# Designing a minibinder for dihydrofolate reductase

The target is dihydrofolate reductase from Haloferacaceae.

Target sequence: MTLIAVAAMTEDRIVADASGVPWDHPEDVRQYKRRVADAPVIVGRTTYEGMRPDPPGRRQIVLSRSAPTYPEATATVVDGVEAALAAVDEGETVYVIGGGQVYEAFLPHYDTMVLTVVEDEIEPTAEMRFFPAWDRSAWTLTRTDDSYDGFRIEFWERDESTAD

Starting binder: QSEEEEEELFQAFQFVDGSDLYAMRKVRRARREGDEEALREHRAKLRQRRREGAEKLRALKERLRNPRHRARVQRAVEAFEALQ

A model of the two together, with the target as the first chain:
Amino acid sequence: MTLIAVAAMTEDRIVADASGVPWDHPEDVRQYKRRVADAPVIVGRTTYEGMRPDPPGRRQIVLSRSAPTYPEATATVVDGVEAALAAVDEGETVYVIGGGQVYEAFLPHYDTMVLTVVEDEIEPTAEMRFFPAWDRSAWTLTRTDDSYDGFRIEFWERDESTAD
Amino acid sequence: QSEEEEEELFQAFQFVDGSDLYAMRKVRRARREGDEEALREHRAKLRQRRREGAEKLRALKERLRNPRHRARVQRAVEAFEALQ
Repeated sequence: MTLIAVAAMTEDRIVADASGVPWDHPEDVRQYKRRVADAPVIVGRTTYEGMRPDPPGRRQIVLSRSAPTYPEATATVVDGVEAALAAVDEGETVYVIGGGQVYEAFLPHYDTMVLTVVEDEIEPTAEMRFFPAWDRSAWTLTRTDDSYDGFRIEFWERDESTAD
Repeated sequence: QSEEEEEELFQAFQFVDGSDLYAMRKVRRARREGDEEALREHRAKLRQRRREGAEKLRALKERLRNPRHRARVQRAVEAFEALQ
């Protein structure tokens, strides 16, 4: 399986504050929804509930330690990282779409990160959620799409190990 | 218990790191622009945020029960103070 993080953040890695996403870039939202449209997505319960009744992706793997029931036939609730990974076939591409705790929990497993970096300057506060810092020596920025106004999209790939 | 502590560590580390990056970017911008008044102001804010970050990490360490978590926080405090 191929695991890809999809996130939007500031230069300081803010992904959300207490009220949600503190910017408005509808072109970014449209492009990420197109990116994930035909694939399973992994998403935290709180984020999933804000996306109902029209969540992105072909199928939603919802992380929750409780066992909520959803009427949507496309949603499956799992209770952790291992259960989420087990719910996806080995040949599939799967996207992680947040929120902040979910991005961190899957960081050891990402093969690729597709990161929108917004130009908005927002001062960090303790109540905010962040995308996890990653080891830049283990990752390569392979492409940047800067054709949008107000943000760019960075494509990061995990380097292959050179230790045999 | 251990998973709840791990989450608390992650949130604290990311906030402290993000806050430092933000403050450093303001300092670097003021330096590039030659704005000496802004540079002095942002350097002072950077020092203040670093002291506050170290204090928050020390307070977190006092609440942690897991000795591995306490050691991780202590190393972060030491690394952060070395930036002074």

All structures and binding effects here are computed, not measured, and may be mistaken.

## The middle of the first helix

Round 1: The binder's Q14 packs against target F130 and hydrogen-bonds to target R13 and the A133 backbone. What does Q14S do?

Prediction: The variant is expected to bind more tightly and becomes the running best. Serine keeps only the F130 contact. Elsewhere, binder F10 gains target G100 and binder Q11 bonds to the target's M128 backbone, while binder R49 stops packing on target E123. A shorter side chain may let the helix settle closer.

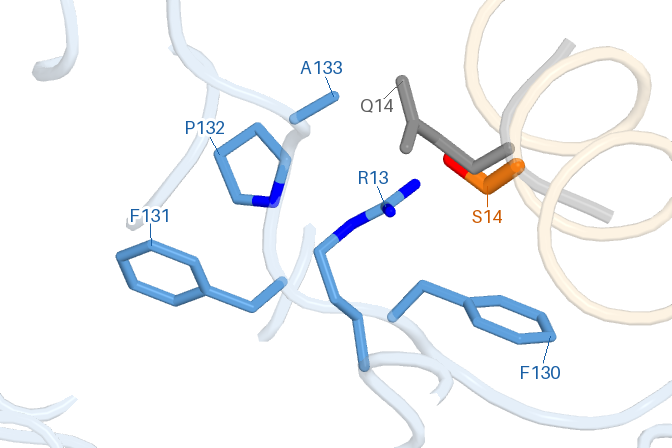
Q14S beside target R13, F130 and A133, with the old side chain gray, the new one orange and target residues blue. Throughout, dashed lines are the polar contacts of just the one model drawn; the text goes by what most predictions agree on, which may be fewer bonds.

Round 2: Binder D17 forms a salt bridge with target R13. How does D17Y fare?

Prediction: It binds far more weakly in the model, so D17 stays. No reliable bound arrangement emerges. Tyrosine may be too bulky to serve as the arginine's polar partner.

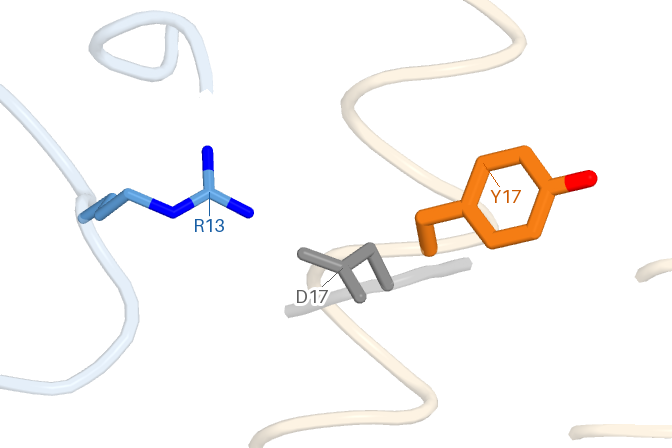
D17Y beside target R13.

Round 3: Binder Y22 rests against target D12, I122, E123 and P124, with a backbone hydrogen bond to D12. What follows from Y22K?

Prediction: The substitution is expected to hurt badly and is dropped. The binder cannot be placed with confidence. Although lysine complements the nearby acids, it probably cannot replace a broad ring lying across this loop.

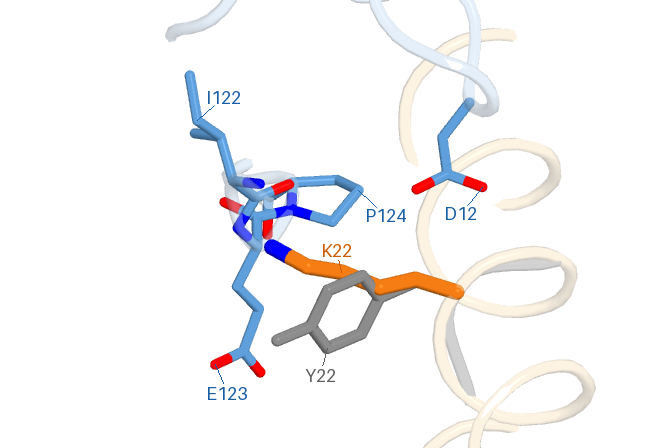
Y22K, overlaid on the earlier design's pose, with target D12, I122, E123 and P124.

## The start of the helix and the patch around target F130

Round 4: Binder E3 makes a salt bridge to target R65. What about E3D?

Prediction: Binding is expected to stay about the same, and E3 remains. Aspartate makes the same bridge, so the acid's length seems unimportant.

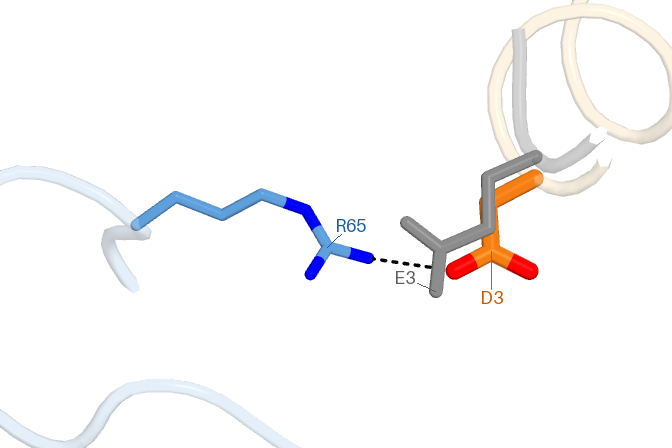
E3D beside target R65.

Round 5: Binder G18 only grazes target D12 and P124. What is the effect of G18A?

Prediction: Alanine is expected to help and joins the running best. Its methyl group packs against target P124 and F130, and binder Q11 also reaches F130, though binder Y22 loses target D12. The methyl likely fills a small nonpolar gap, and alanine favors a helix more than glycine does.

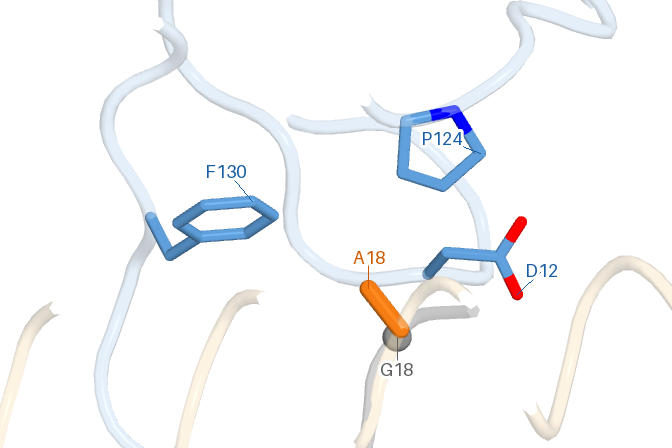
G18A among target D12, P124 and F130.

Round 6: Binder Q11 packs on target F130 and hydrogen-bonds to the target backbone at A126 and M128, while binder D17 pairs with target R13. How do Q11R and D17S fare together?

Prediction: The pair is predicted to bind more weakly, and neither is kept. R11 loses the backbone bonds and sits near the similarly charged target R129, while S17 hardly reaches target R13. Either change could be responsible.

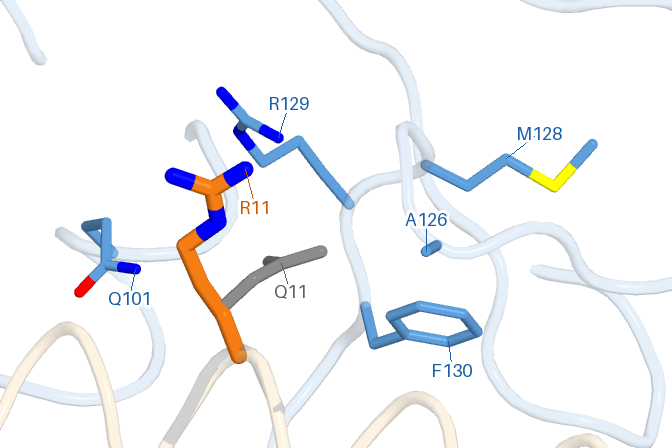
Q11R near target A126, M128, R129 and F130.

Round 7: Binder S14 lies against target F130. What happens with S14V?

Prediction: Much weaker binding is expected, so serine stays. Valine still touches F130, but binder E7 and F10 stop packing on target Q101, and F10 also loses target P132. Binder L21 and Y22 gain target D12, and binder E4 bridges to target R65. Since the longer glutamine was tolerated, branching close to the backbone may be what shifts the helix.

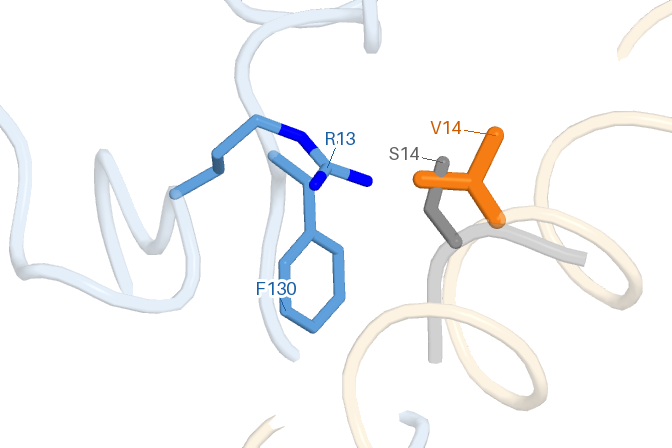
S14V with target R13 and F130.

Round 8: Binder F15 covers target P124, T125, A126 and F130. Does F15L make a difference?

Prediction: The model shows little change, and F15 is retained. Leucine covers the same residues, suggesting that this site needs nonpolar bulk but not necessarily a ring.

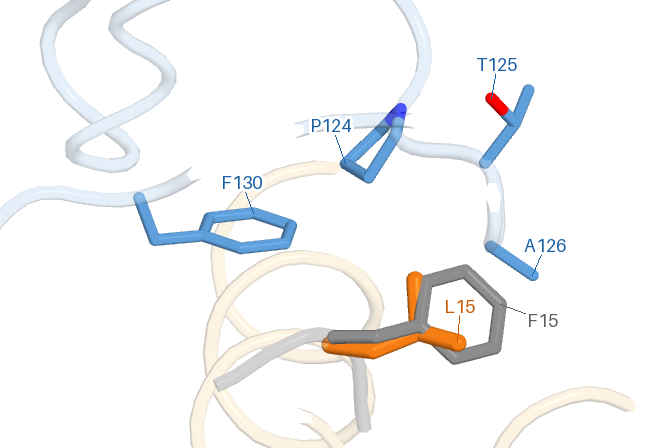
F15L against target P124, T125, A126 and F130.

## Polar contacts and the loop around target I122

Round 9: Binder E7 bridges to target R65, packs on target Q101 and makes a backbone hydrogen bond to it. Binder D17 bridges to target R13. What do E7A and D17Q do together?

Prediction: This design is predicted to bind more tightly, and both substitutions carry forward. A7 only brushes target Q101, while Q17 hydrogen-bonds to target R13. The contacts do not explain the gain, and this round cannot assign it to either change.

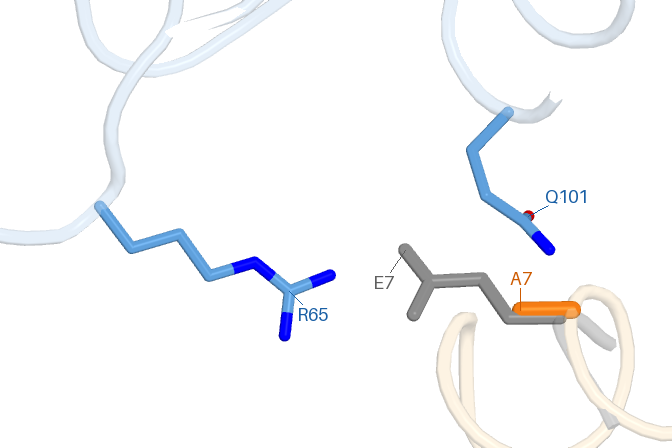
E7A with target R65 and Q101.

Round 10: Binder Y22 now packs on target I122, E123 and P124. What comes of Y22W?

Prediction: It is expected neither to help nor to hurt, so tyrosine stays. Tryptophan keeps those contacts and adds target E121, while binder F10 picks up target F131. Either ring seems to cover the loop adequately.

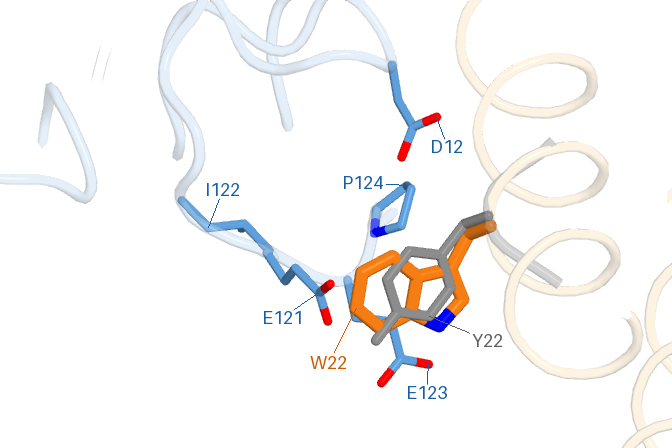
Y22W along target E121, I122, E123 and P124.

Round 11: Binder Q17 hydrogen-bonds to target R13. What if Q17D restores the acid?

Prediction: Modelled binding is essentially unchanged, and Q17 remains. The salt bridge returns, but a neutral hydrogen bond apparently serves as well. This points to E7A as the likelier source of the gain in round 9, perhaps because alanine favors the helix or sits more easily beside target Q101.

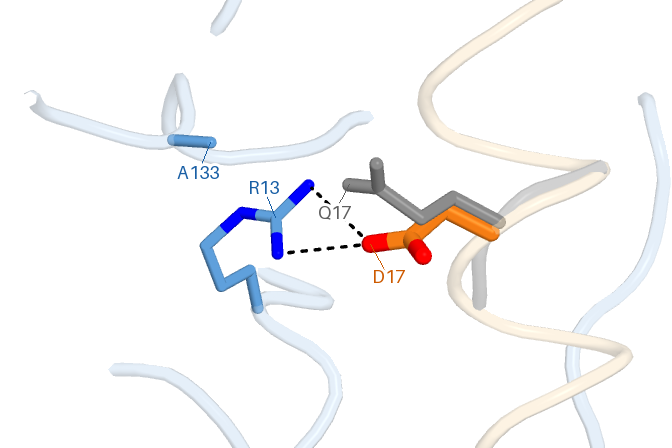
Q17D near target R13 and A133.

Round 12: Binder L21 makes only glancing contact with target D12. How does L21Q do?

Prediction: Tighter binding is expected, and Q21 enters the running best. Glutamine packs against target D12 and hydrogen-bonds both to it and to the target's E11 backbone. An amide probably suits this acidic loop because it offers bonds that leucine cannot.

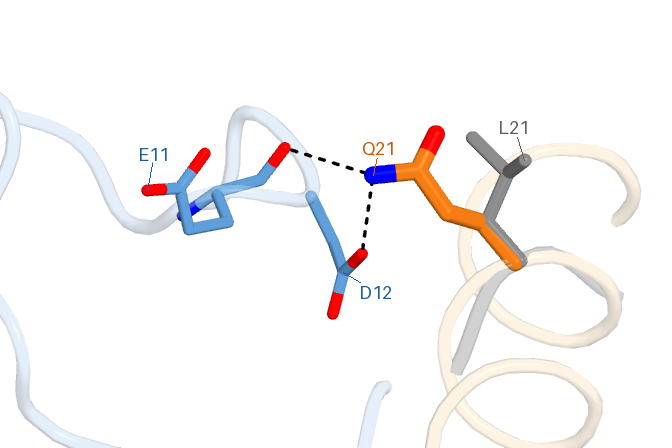
L21Q beside target E11 and D12.

Round 13: With Q21 next door, binder Y22 still lies on target I122, E123 and P124. What does Y22W do in this setting?

Prediction: Again the computed binding hardly moves, and Y22 is kept. Tryptophan extends to target E121 as before, with no evident benefit from the extra surface.

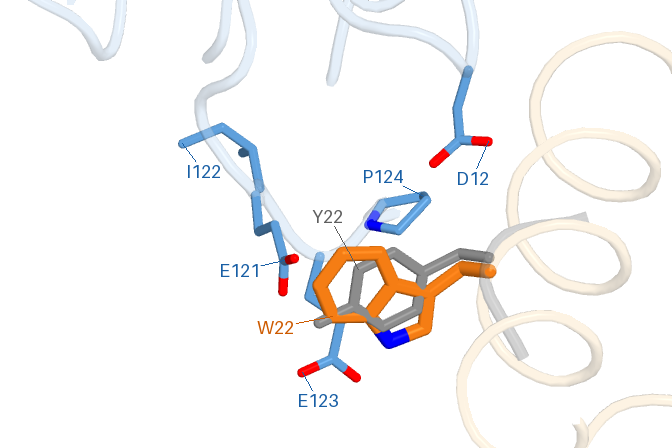
Y22W with target D12, E121, I122, E123 and P124.

## The periphery and the center of the interface

Round 14: Binder E4 has no consistent contact with the target. What is the result of E4D?

Prediction: The variant is predicted to bind about as well, and is not adopted. D4 forms a salt bridge with target R65, but such a pairing near the helix's end is probably too exposed to water to add much.

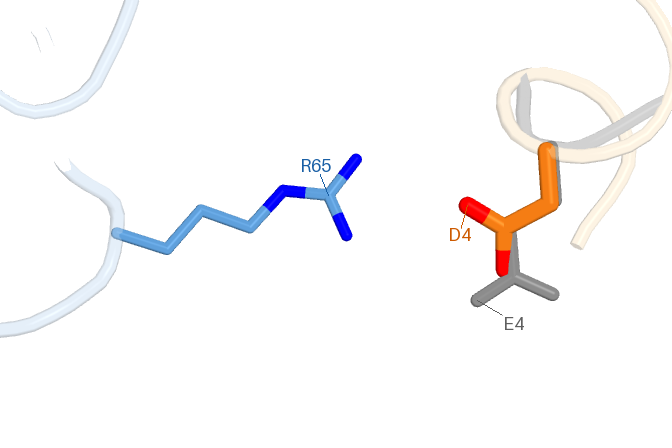
E4D beside target R65.

Round 15: Binder V77, in the third helix, has no lasting contact with the target. What about V77I?

Prediction: No appreciable effect is expected, so valine stays. Isoleucine also remains clear of the target, and the binder's fold likely absorbs this modest change.

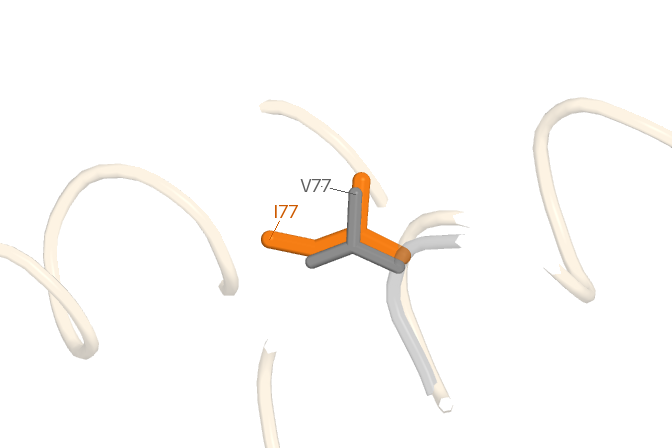
V77I, with no target residue near enough to draw.

Round 16: Binder S14 touches target F130, and binder Q17 hydrogen-bonds to target R13. How do S14F and Q17N fare together?

Prediction: Together they are expected to hurt severely, and both are discarded. The model finds no convincing complex. Phenylalanine may crowd the site where valine also fared poorly, but the shorter reach of N17 could contribute.

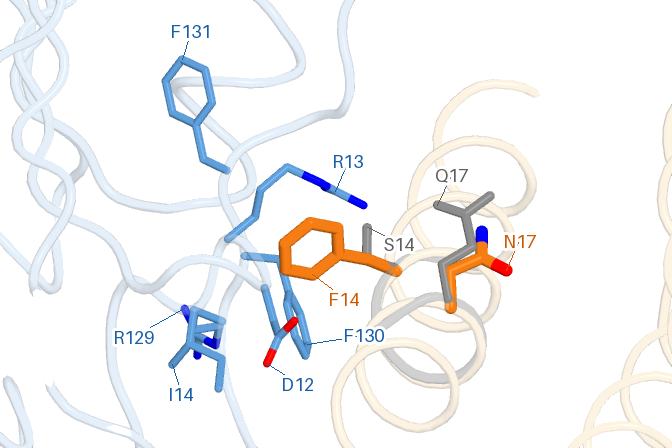
S14F and Q17N, overlaid on the earlier design's pose, near target D12, R13, R129 and F130.

## What this target wants

The best design overall comes from round 12 and carries E7A, Q14S, D17Q, G18A and L21Q. It is predicted to bind far more tightly than the starting binder, with a confidently modelled interface.

Final binder: QSEEEEAELFQAFSFVQASDQYAMRKVRRARREGDEEALREHRAKLRQRRREGAEKLRALKERLRNPRHRARVQRAVEAFEALQ

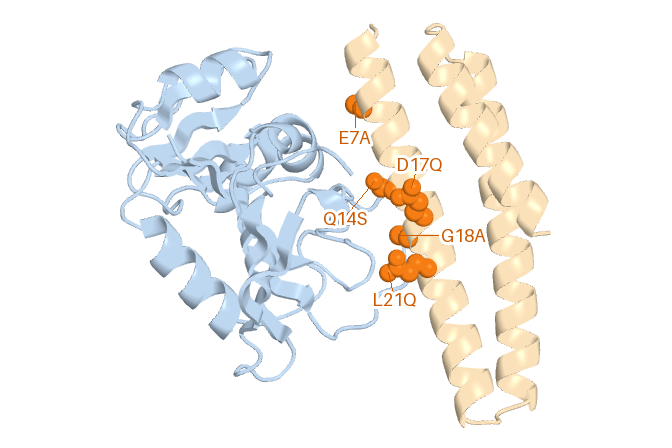
The final complex, with the target pale blue, the binder pale orange and side chains that differ from the start shown as orange spheres.

The predictions favor a first helix that fits closely around target F130, with serine at binder position 14, alanine at 18 and a sizable nonpolar residue, phenylalanine or leucine, at 15. Binder F10, never substituted, rests on target G100, Q101, E104, F131 and P132. Binder position 22 favors an aromatic ring across target I122 to P124.

Around this core, the models favor glutamine at binder 11 for the target backbone at A126 and M128, glutamine or aspartate at 17 for target R13, and glutamine at 21 for target E11 and D12. Alanine appears to suit binder position 7. Binder R25, K26, R29 and R49 form salt bridges with the target's acidic D12, E121 and E123, though none was varied.

The predictions argue against valine at binder 14, tyrosine at 17 and lysine at 22. Phenylalanine at 14 and arginine at 11 are also suspect, but were tried only alongside other substitutions. Enlarging the ring at 22 or adjusting the acids near target R65 at binder positions 3 and 4 brings no predicted gain.